A nanobody against an HPt domain, one swap at a time

The target is the HPt domain-containing protein from unclassified Richelia.

Target sequence: MNLKYRNFRDNINSLPSNIPSSQALLSQIPEYEKIKHTLMGSSFAVMRTIRILHELGYADVDEWSPLLPTSNPEEFESILIRLITV

Starting nanobody, numbered straight along the chain: QVQLVESGGGLVQAGGSLRLSCVVSGSISSIYTIGWYRQAPGKQRELVAAILPRDILIYVDSVKGRFTISKDNAKKTVYLQMNSLKPEDTADYFCNLASWGSSGDNVWGQGTQVTVSS

In silico complex, binder last:
Amino acid sequence: MNLKYRNFRDNINSLPSNIPSSQALLSQIPEYEKIKHTLMGSSFAVMRTIRILHELGYADVDEWSPLLPTSNPEEFESILIRLITV
Amino acid sequence: QVQLVESGGGLVQAGGSLRLSCVVSGSISSIYTIGWYRQAPGKQRELVAAILPRDILIYVDSVKGRFTISKDNAKKTVYLQMNSLKPEDTADYFCNLASWGSSGDNVWGQGTQVTVSS
């Protein structure tokens, strides 16, 4: 399934501030659901999974964060956030 | 070599505000994540806020609505505006830059202490 991307510079963790606050006006705007993907594991496992998802056409490699540190020095996380039209 | 220098920590009363700064020096790749982590005594380090690639912002739930991460590319500086501070926000705050390398590269600052008194 091809998900619709919004490539913008908005604060994706806060709902867009340019959306009208009225309930009636909100009903005229497409509904979006935010999904946060977190991959956690060794550097090898995370990087390999990102490449597999790229080969499957799900997401480009550069859409994922670089490897972020965790409290476990042998574990890393990578984050991808998408908005999905519903 | 990339270096990160934090500043802006200190002692503040509950309900008060602080702004942390992280000055970045050196050359960074076009794809990176920079953010703030904190560690309270006896606790594990946790991500507080970050700017992901394509300028997507994330926050830990406990700070949403109170903290704002931002950047000034001309000054090579990342800020954490902390409002409505609570005693549980007391921690060492660290700036981290993550970029792609052969194994993932991470650079840490030295940290800045934030103490929120009741």

Every structure and every binding effect described here is computed; none has been measured.

The first step is Ser99Ile, in CDR3, the third of the nanobody's three binding loops. Ser99 is a small polar residue that only grazes the target's Pro66. Isoleucine is bulkier and nonpolar, so the swap offers more greasy surface to a greasy neighbor. It is predicted to be tolerated, with binding about the same as before, and the starting design stays the working design. Ile99 still only brushes Pro66, while the modelled pose shifts around it. Thr33 gains a contact with Pro66 and Trp100 gains one with Asp62, but Trp100 gives up Ser65 and Leu67, and Ile56 gives up Ile81. These gains and losses may roughly cancel.

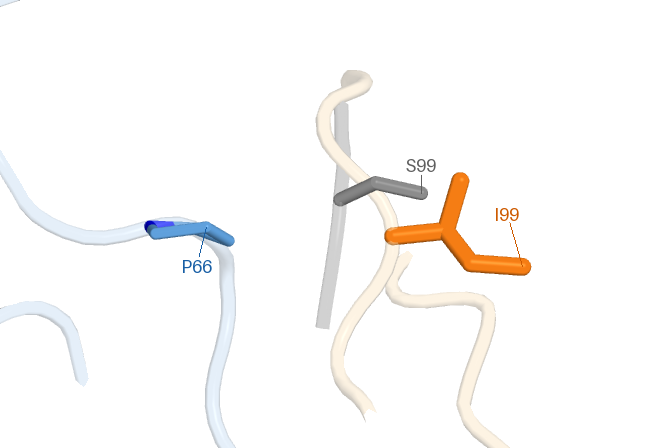
Close-up of Ser99Ile, with the old side chain in gray, the new one in orange and the target's Pro66 in blue. Each close-up shows one of several predicted models, with close polar atoms joined by dashes; the discussion ignores those that don't recur across predictions.

The second step makes two swaps together in CDR1, the first binding loop: Ile31Lys/Tyr32Asp. Ile31 lies lightly against the target's Asp62 and Pro66, and Tyr32 lightly against Pro66. The pair replaces two largely nonpolar side chains with one positive and one negative. Together they are predicted to be advantageous, and both are carried forward in the new working design. Lys31 now rests against Asp62, while Asp32 still makes only a slight contact with Pro66. Nearby, Thr33 picks up Pro66 and Trp100 picks up Trp64, though Trp100 loses Leu67 and Arg54 loses its salt bridge with Glu63. A positive lysine beside a negative aspartate is a plausible source of help, but since the swaps arrive together, neither can be given the credit.

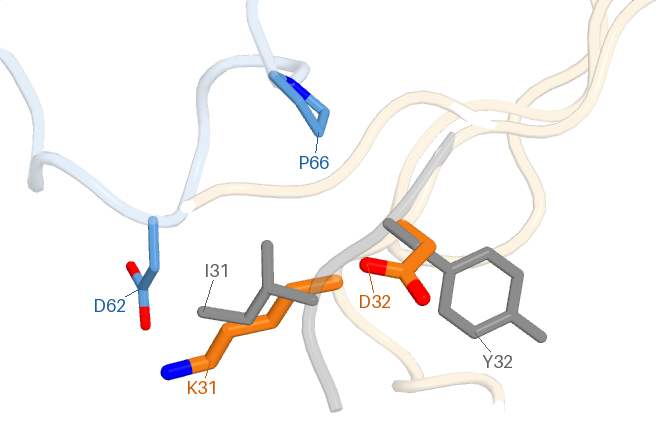
Close-up of Ile31Lys/Tyr32Asp, with the target's Asp62 and Pro66.

Next comes Asn106Lys, near the end of CDR3. In the working design Asn106 sits against the target's Pro69. Lysine keeps the side chain polar but makes it longer and adds a positive charge. This swap is predicted to be severely damaging, and the working design keeps Asn106. The model finds no placement of the variant that can be trusted, so there are no new contacts to interpret. One likely reason is that a long, charged side chain is a poor replacement for a compact, neutral one beside a proline.

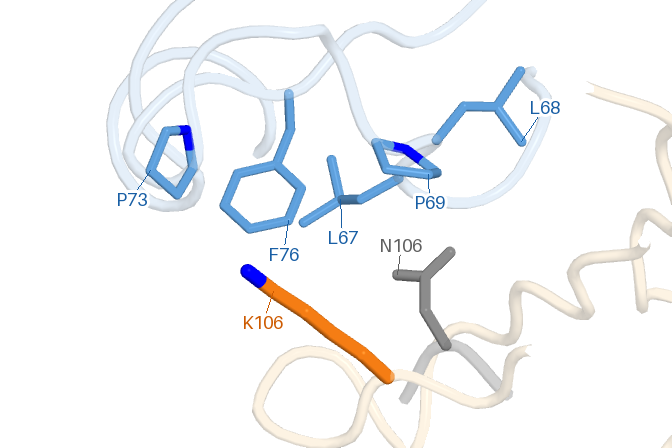
Close-up of Asn106Lys, with the target's Leu67, Leu68, Pro69, Pro73 and Phe76.

The fourth step is Ala98Trp, also in CDR3. Ala98 is a very small residue lying against the target's Pro66. Tryptophan is the largest of the standard side chains, and its aromatic surface often pairs well with proline, provided there is room for it. Here the swap is predicted to be severely damaging, so Ala98 stays. Once more the model cannot place the variant reliably. The jump in size is the simplest explanation: the space next to Pro66 probably suits a small residue.

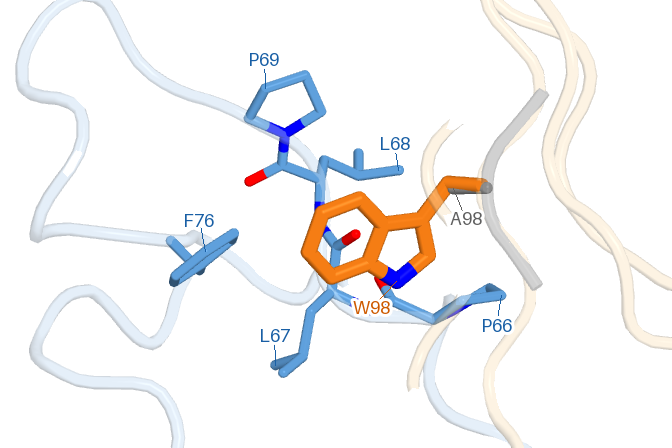
Close-up of Ala98Trp, the variant laid onto the earlier design's pose, with the target's Pro66, Leu67, Leu68, Pro69 and Phe76.

Asn96Asp, at the start of CDR3, is a much gentler change in shape. Asn96 touches the target's Pro69, and aspartate is almost the same size but carries a negative charge. Despite the likeness, the swap is predicted to be damaging, and Asn96 is retained. Asp96 still touches Pro69, and the nanobody's Arg45 even gains a hydrogen bond to the backbone of the target's Thr70. With the contact preserved, the added charge is the likeliest culprit, since a nonpolar proline offers it no partner.

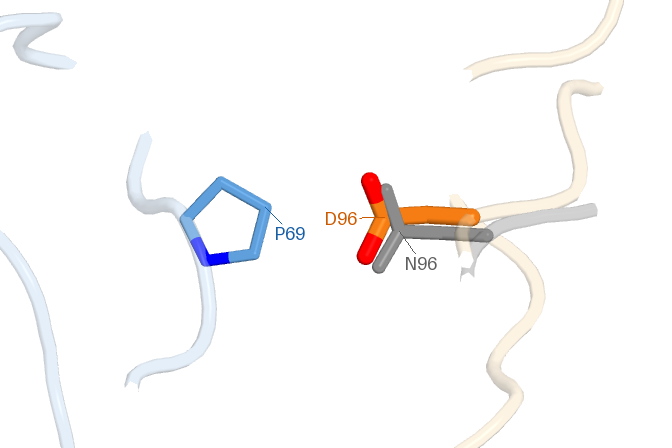
Close-up of Asn96Asp, with the target's Pro69.

The sixth step, Pro53Lys, moves to CDR2, the second binding loop. Pro53 rests against the target's Ser65 and Pro66. Lysine gives up that rigid, nonpolar surface for a long, flexible, positively charged side chain. The prediction is that this is tolerated, leaving binding about where it was, and the working design keeps Pro53. Lys53 finds different partners: its side chain forms a hydrogen bond to the backbone of Asp62 and lies against Glu63. A positive side chain near an acidic one is reasonable chemistry, and it may make up for the contacts that proline loses.

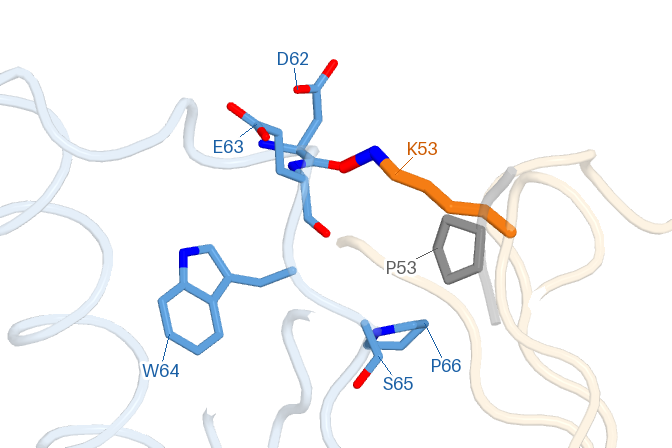
Close-up of Pro53Lys, with the target's Asp62, Glu63, Trp64, Ser65 and Pro66.

Thr33Arg returns to CDR1. Thr33 is compact and touches both Pro66 and Leu68 on the target. Arginine is far longer and positively charged, which could be attractive given the target's acidic residues not far away. Even so, it is predicted to be severely damaging, and Thr33 remains. No dependable pose emerges for the variant. Arginine's bulk and charge probably sit badly where the neighbors are a proline and a leucine.

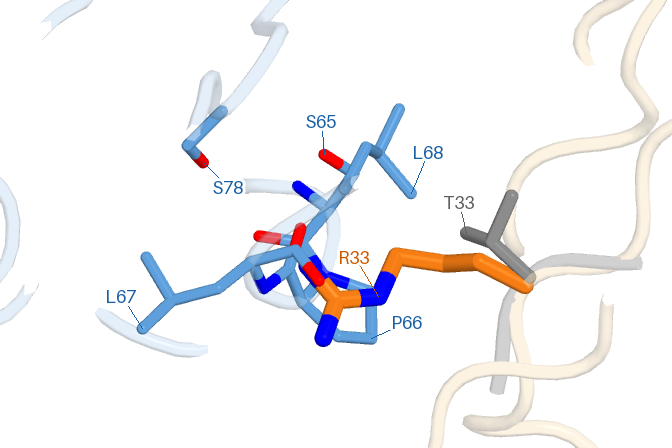
Close-up of Thr33Arg, the variant laid onto the earlier design's pose, with the target's Ser65, Pro66, Leu67, Leu68 and Ser78.

Another paired step follows: Asp32Thr/Asn106Ser. Asp32, in CDR1, makes only a glancing contact with the target's Pro66, while Asn106, in CDR3, sits against Pro69. Threonine removes a negative charge, and serine is a shorter polar stand-in for asparagine. The combination is predicted to be severely damaging, and neither swap is kept. The model offers no reliable position for either new residue. Serine's shorter reach toward Pro69 may contribute, but the pair was not split, so the loss cannot be pinned on one position.

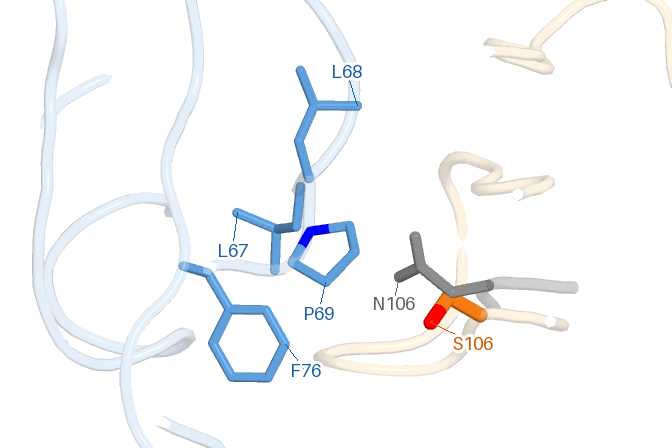
Close-up of Asn106Ser from the paired step, with the target's Leu67, Leu68, Pro69 and Phe76.

Ser99Lys goes back to the CDR3 position that brushes the target's Pro66. This time the small serine becomes a long, positively charged lysine. The swap is predicted to be tolerated, with no real change in binding, and Ser99 stays in the working design. Lys99 touches Pro66 as lightly as serine did, and Trp100 next door gains a contact with Asp62. With so slight a hold on the target, this side chain probably has freedom to vary.

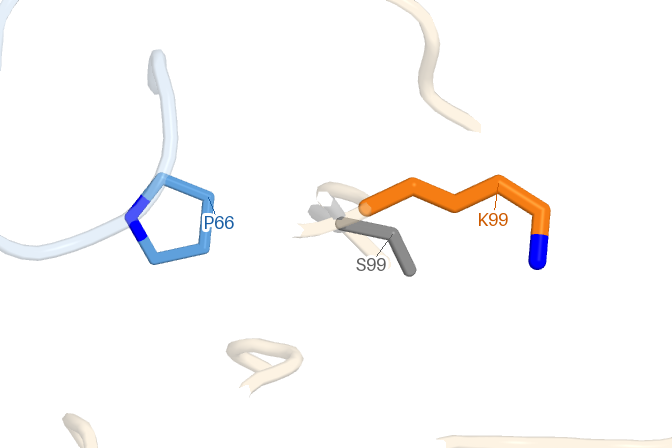
Close-up of Ser99Lys, with the target's Pro66.

The tenth step puts a different kind of residue in the same place: Ser99Pro. Serine's contact with Pro66 is still only marginal. Proline is nonpolar, but its ring also restricts the backbone of the loop that holds it. This swap is predicted to be damaging, and serine is kept. The contacts give little warning, since Pro99 grazes Pro66 just as before and Trp100 again gains Asp62. Proline's stiffening of the loop is a reasonable suspect, though the contacts do not show it.

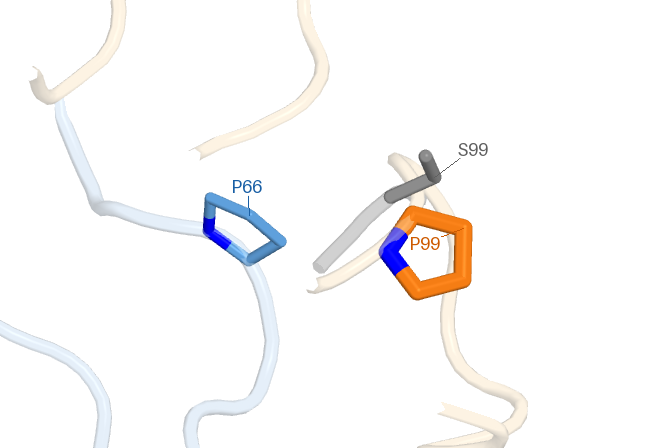
Close-up of Ser99Pro, with the target's Pro66.

Thr33Tyr is a second test of the CDR1 residue that touches the target's Pro66 and Leu68. Tyrosine retains a hydroxyl group, adds an aromatic ring and carries no charge. It is predicted to be severely damaging all the same, and Thr33 stays. Tyr33 holds on to Pro66 but no longer reaches a settled contact with Leu68. As arginine also fails here, sheer size is a likely common problem.

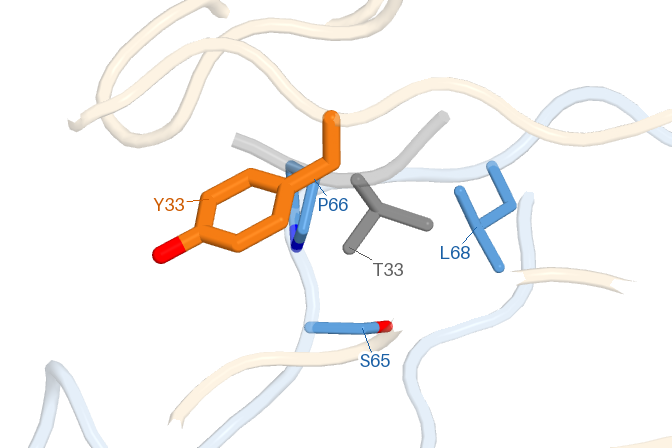
Close-up of Thr33Tyr, with the target's Ser65, Pro66 and Leu68.

Asn96Ala trims the CDR3 side chain that rests on the target's Pro69. Alanine adds no charge, but it leaves very little side chain to make contact. The swap is predicted to be damaging, and Asn96 is kept. Ala96 has no lasting contact with the target at all. Losing the touch on Pro69 probably explains the result. Taken with the aspartate variant, it suggests that this position needs both enough length and no negative charge.

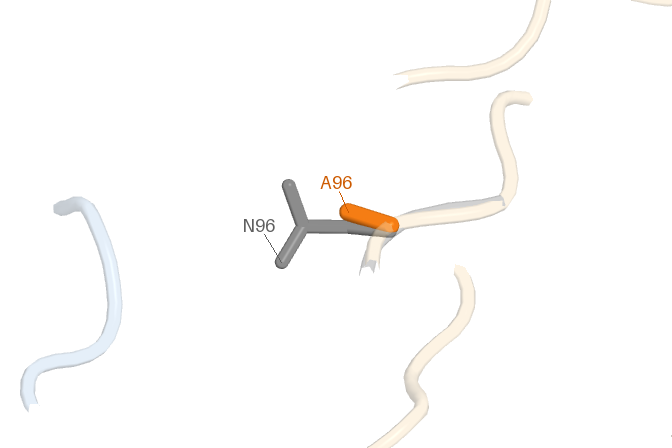
Close-up of Asn96Ala, the old binder laid onto the new pose, with no target residue close enough to be drawn.

The next step, Lys31Val, revisits one half of the earlier CDR1 pair while leaving Asp32 in place. Lys31 lies against the target's Asp62. Valine is shorter, nonpolar and uncharged, so any attraction between opposite charges goes with the swap. It is predicted to be tolerated, with binding much the same, and Lys31 remains in the working design. Val31 only skims Asp62 and Pro66, and Thr33 loses its contact with Pro66. In exchange, Arg54 regains a salt bridge with Glu63, which may offset the loss. Lysine at 31 therefore looks compatible with good binding, but not essential to it.

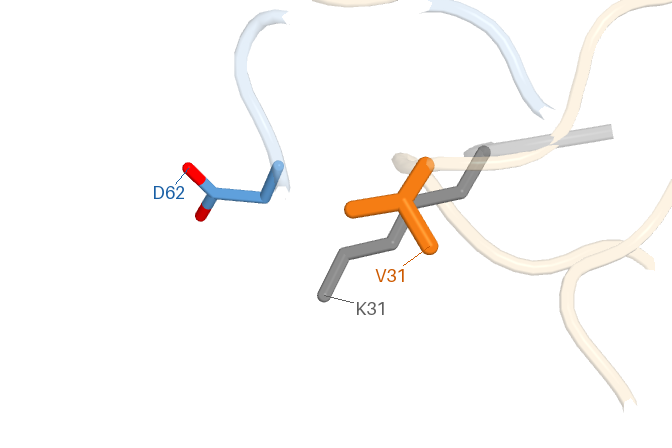
Close-up of Lys31Val, with the target's Asp62.

Leu52Trp turns to CDR2, where Leu52 sits against the target's Ile79. Both residues are nonpolar, and tryptophan would keep that character while adding a great deal of bulk. The prediction is severely damaging, and Leu52 stays. The variant has no pose worth reading contacts from. Since the greasy character is largely preserved, the extra size is the more likely trouble.

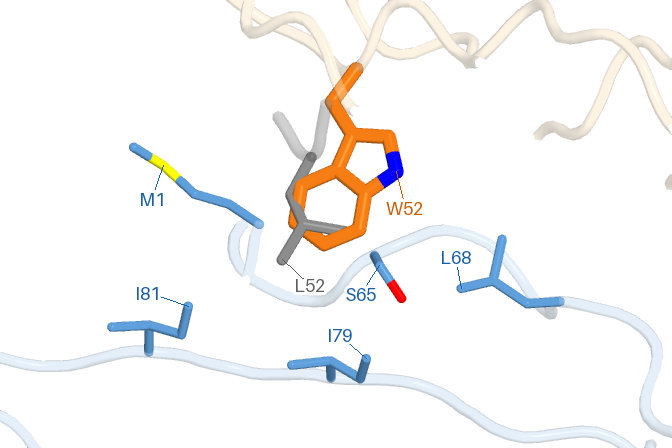
Close-up of Leu52Trp, with the target's Met1, Ser65, Leu68, Ile79 and Ile81.

A paired step, Leu52Phe/Ala98Leu, enlarges two nonpolar residues at once. Leu52 touches the target's Ile79 from CDR2, and Ala98 touches Pro66 from CDR3. Phenylalanine is a smaller aromatic than tryptophan, and leucine is a more modest step up from alanine. Together they are predicted to be severely damaging, and neither is carried forward. The model gives no trustworthy placement for either residue. Added bulk is again the natural suspect, but the pairing leaves open whether one swap or both cause the harm.

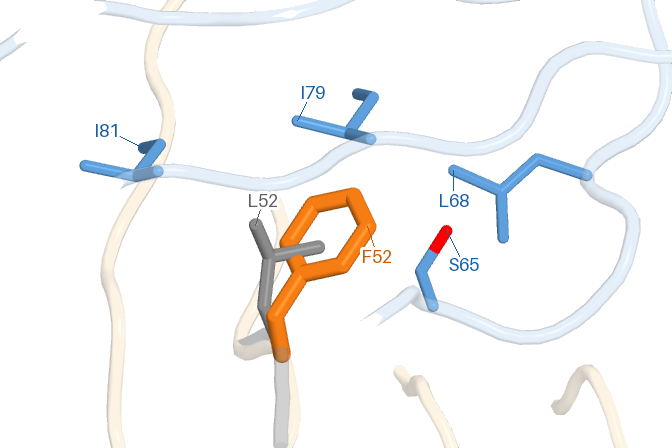
Close-up of Leu52Phe from the paired step, the variant laid onto the earlier design's pose, with the target's Ser65, Leu68, Ile79 and Ile81.

Ser102Gly changes a CDR3 residue that has no steady contact with the target. Glycine removes the side chain altogether and gives the backbone more freedom. The swap is predicted to be tolerated, making no real difference, and Ser102 stays. Gly102 has no steady contact either. A side chain that does not meet the target probably has little to lose by going.

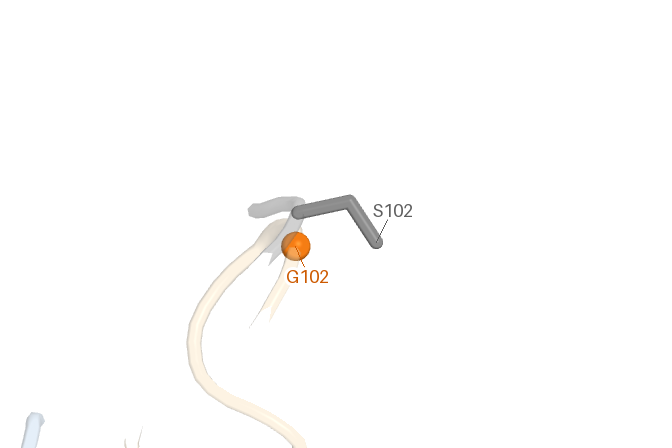
Close-up of Ser102Gly, with no target residue close enough to be drawn.

Ser99Ile now returns, this time on a working design that carries Lys31 and Asp32. Ser99 still does no more than graze the target's Pro66, and the change is again from small and polar to larger and nonpolar. In this setting it is predicted to be advantageous, and Ile99 joins the working design. Its own contact with Pro66 stays slight. Around it, Ala98 gains Leu68 and Trp100 gains Asp62, while Trp100 lets go of Trp64 and Ser65. The contacts do not clearly explain why the same swap helps here and made no difference on the starting design. The effect may depend on the surrounding residues.

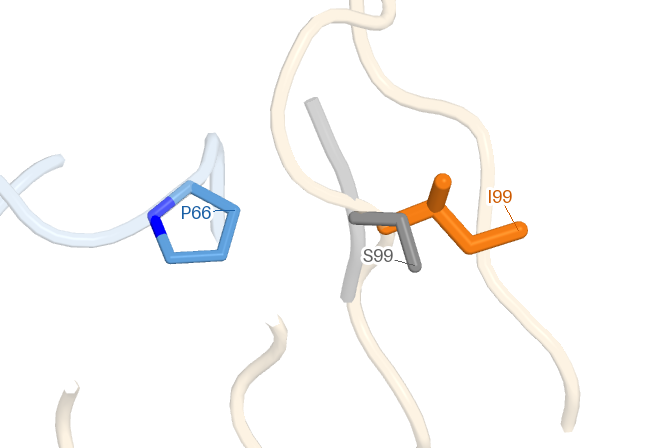
Close-up of Ser99Ile in the later working design, with the target's Pro66.

Ile58Thr is in CDR2, where Ile58 makes only faint contact with the target's Ile79 and Ile81. Threonine is smaller and brings a hydroxyl group, giving up some nonpolar surface for the ability to form hydrogen bonds. It is predicted to be advantageous, and Thr58 is carried forward. The new residue forms a hydrogen bond with the target's Lys36. Leu52 also gains Ile81, Ile56 gains Ile12, and the backbone of Asp55 forms a hydrogen bond to Asn13, while Ala98 loses Leu68. Exchanging a weak nonpolar contact for a polar partner is a likely part of the benefit.

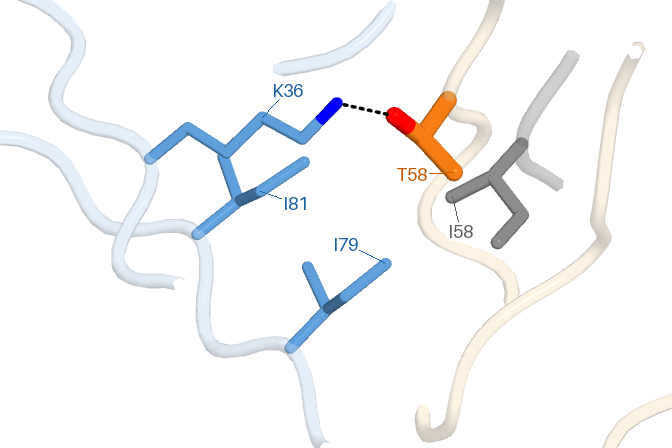
Close-up of Ile58Thr, with the target's Lys36, Ile79 and Ile81.

That working design is the overall best. It combines Ile31Lys/Tyr32Asp, Ser99Ile and Ile58Thr, and it is predicted to bind far better than the starting nanobody.

Best design: QVQLVESGGGLVQAGGSLRLSCVVSGSISSKDTIGWYRQAPGKQRELVAAILPRDILTYVDSVKGRFTISKDNAKKTVYLQMNSLKPEDTADYFCNLAIWGSSGDNVWGQGTQVTVSS

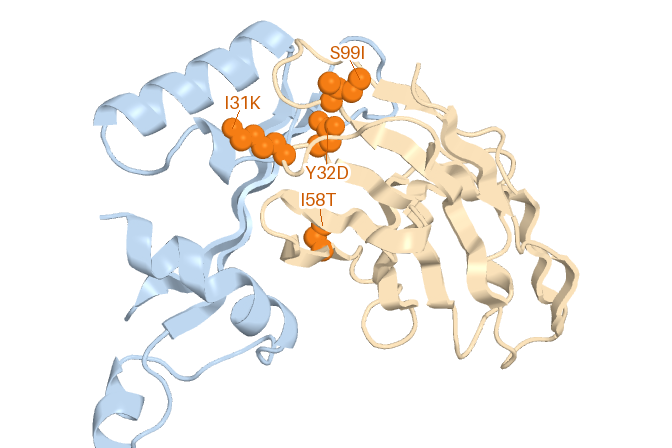
The whole final complex, with the target in pale blue, the binder in pale orange, and the side chains that differ from the start shown as orange spheres.

What the predictions favor against this target is a close, mostly nonpolar fit with polar contacts around it. At the center are the target's Pro66, Leu68 and Pro69. Facing them, position 33 calls for a compact, uncharged side chain: threonine serves, while arginine and tyrosine are both predicted to be severely damaging. Position 98 seems to want something as small as alanine, since tryptophan alone fails; leucine was tried only alongside another swap. Position 96 favors asparagine, which is long enough to touch Pro69 and carries no charge. Position 106 also favors asparagine. Lysine fails there by itself, but the evidence against serine is clouded by its partner swap.

Toward the target's Ile79 and Ile81, position 52 favors leucine, a nonpolar side chain of moderate size. Tryptophan is predicted to be severely damaging, and phenylalanine was seen only in a failed pair. At the neighboring position 58, threonine's hydrogen bond with Lys36 appears more useful than isoleucine's faint greasy contact.

Other positions are more forgiving. Near the acidic Asp62 and Glu63, lysine is acceptable at 31 and at 53, yet valine at 31 and proline at 53 are predicted to do about as well, so a positive charge there is an option rather than a requirement. Position 99 accepts serine, lysine or isoleucine, with isoleucine helping only in the later design, but proline is best avoided. Position 102 can lose its side chain without evident cost.

Some modelled contacts were never tested by a swap, including those of Tyr37, Gln44, Arg45, Ile56, Trp100 and Trp108, so their importance remains an inference. The broad caution is against forcing large side chains into the tight spots at 33, 52 and 98, or placing a negative charge at 96 beside Pro69.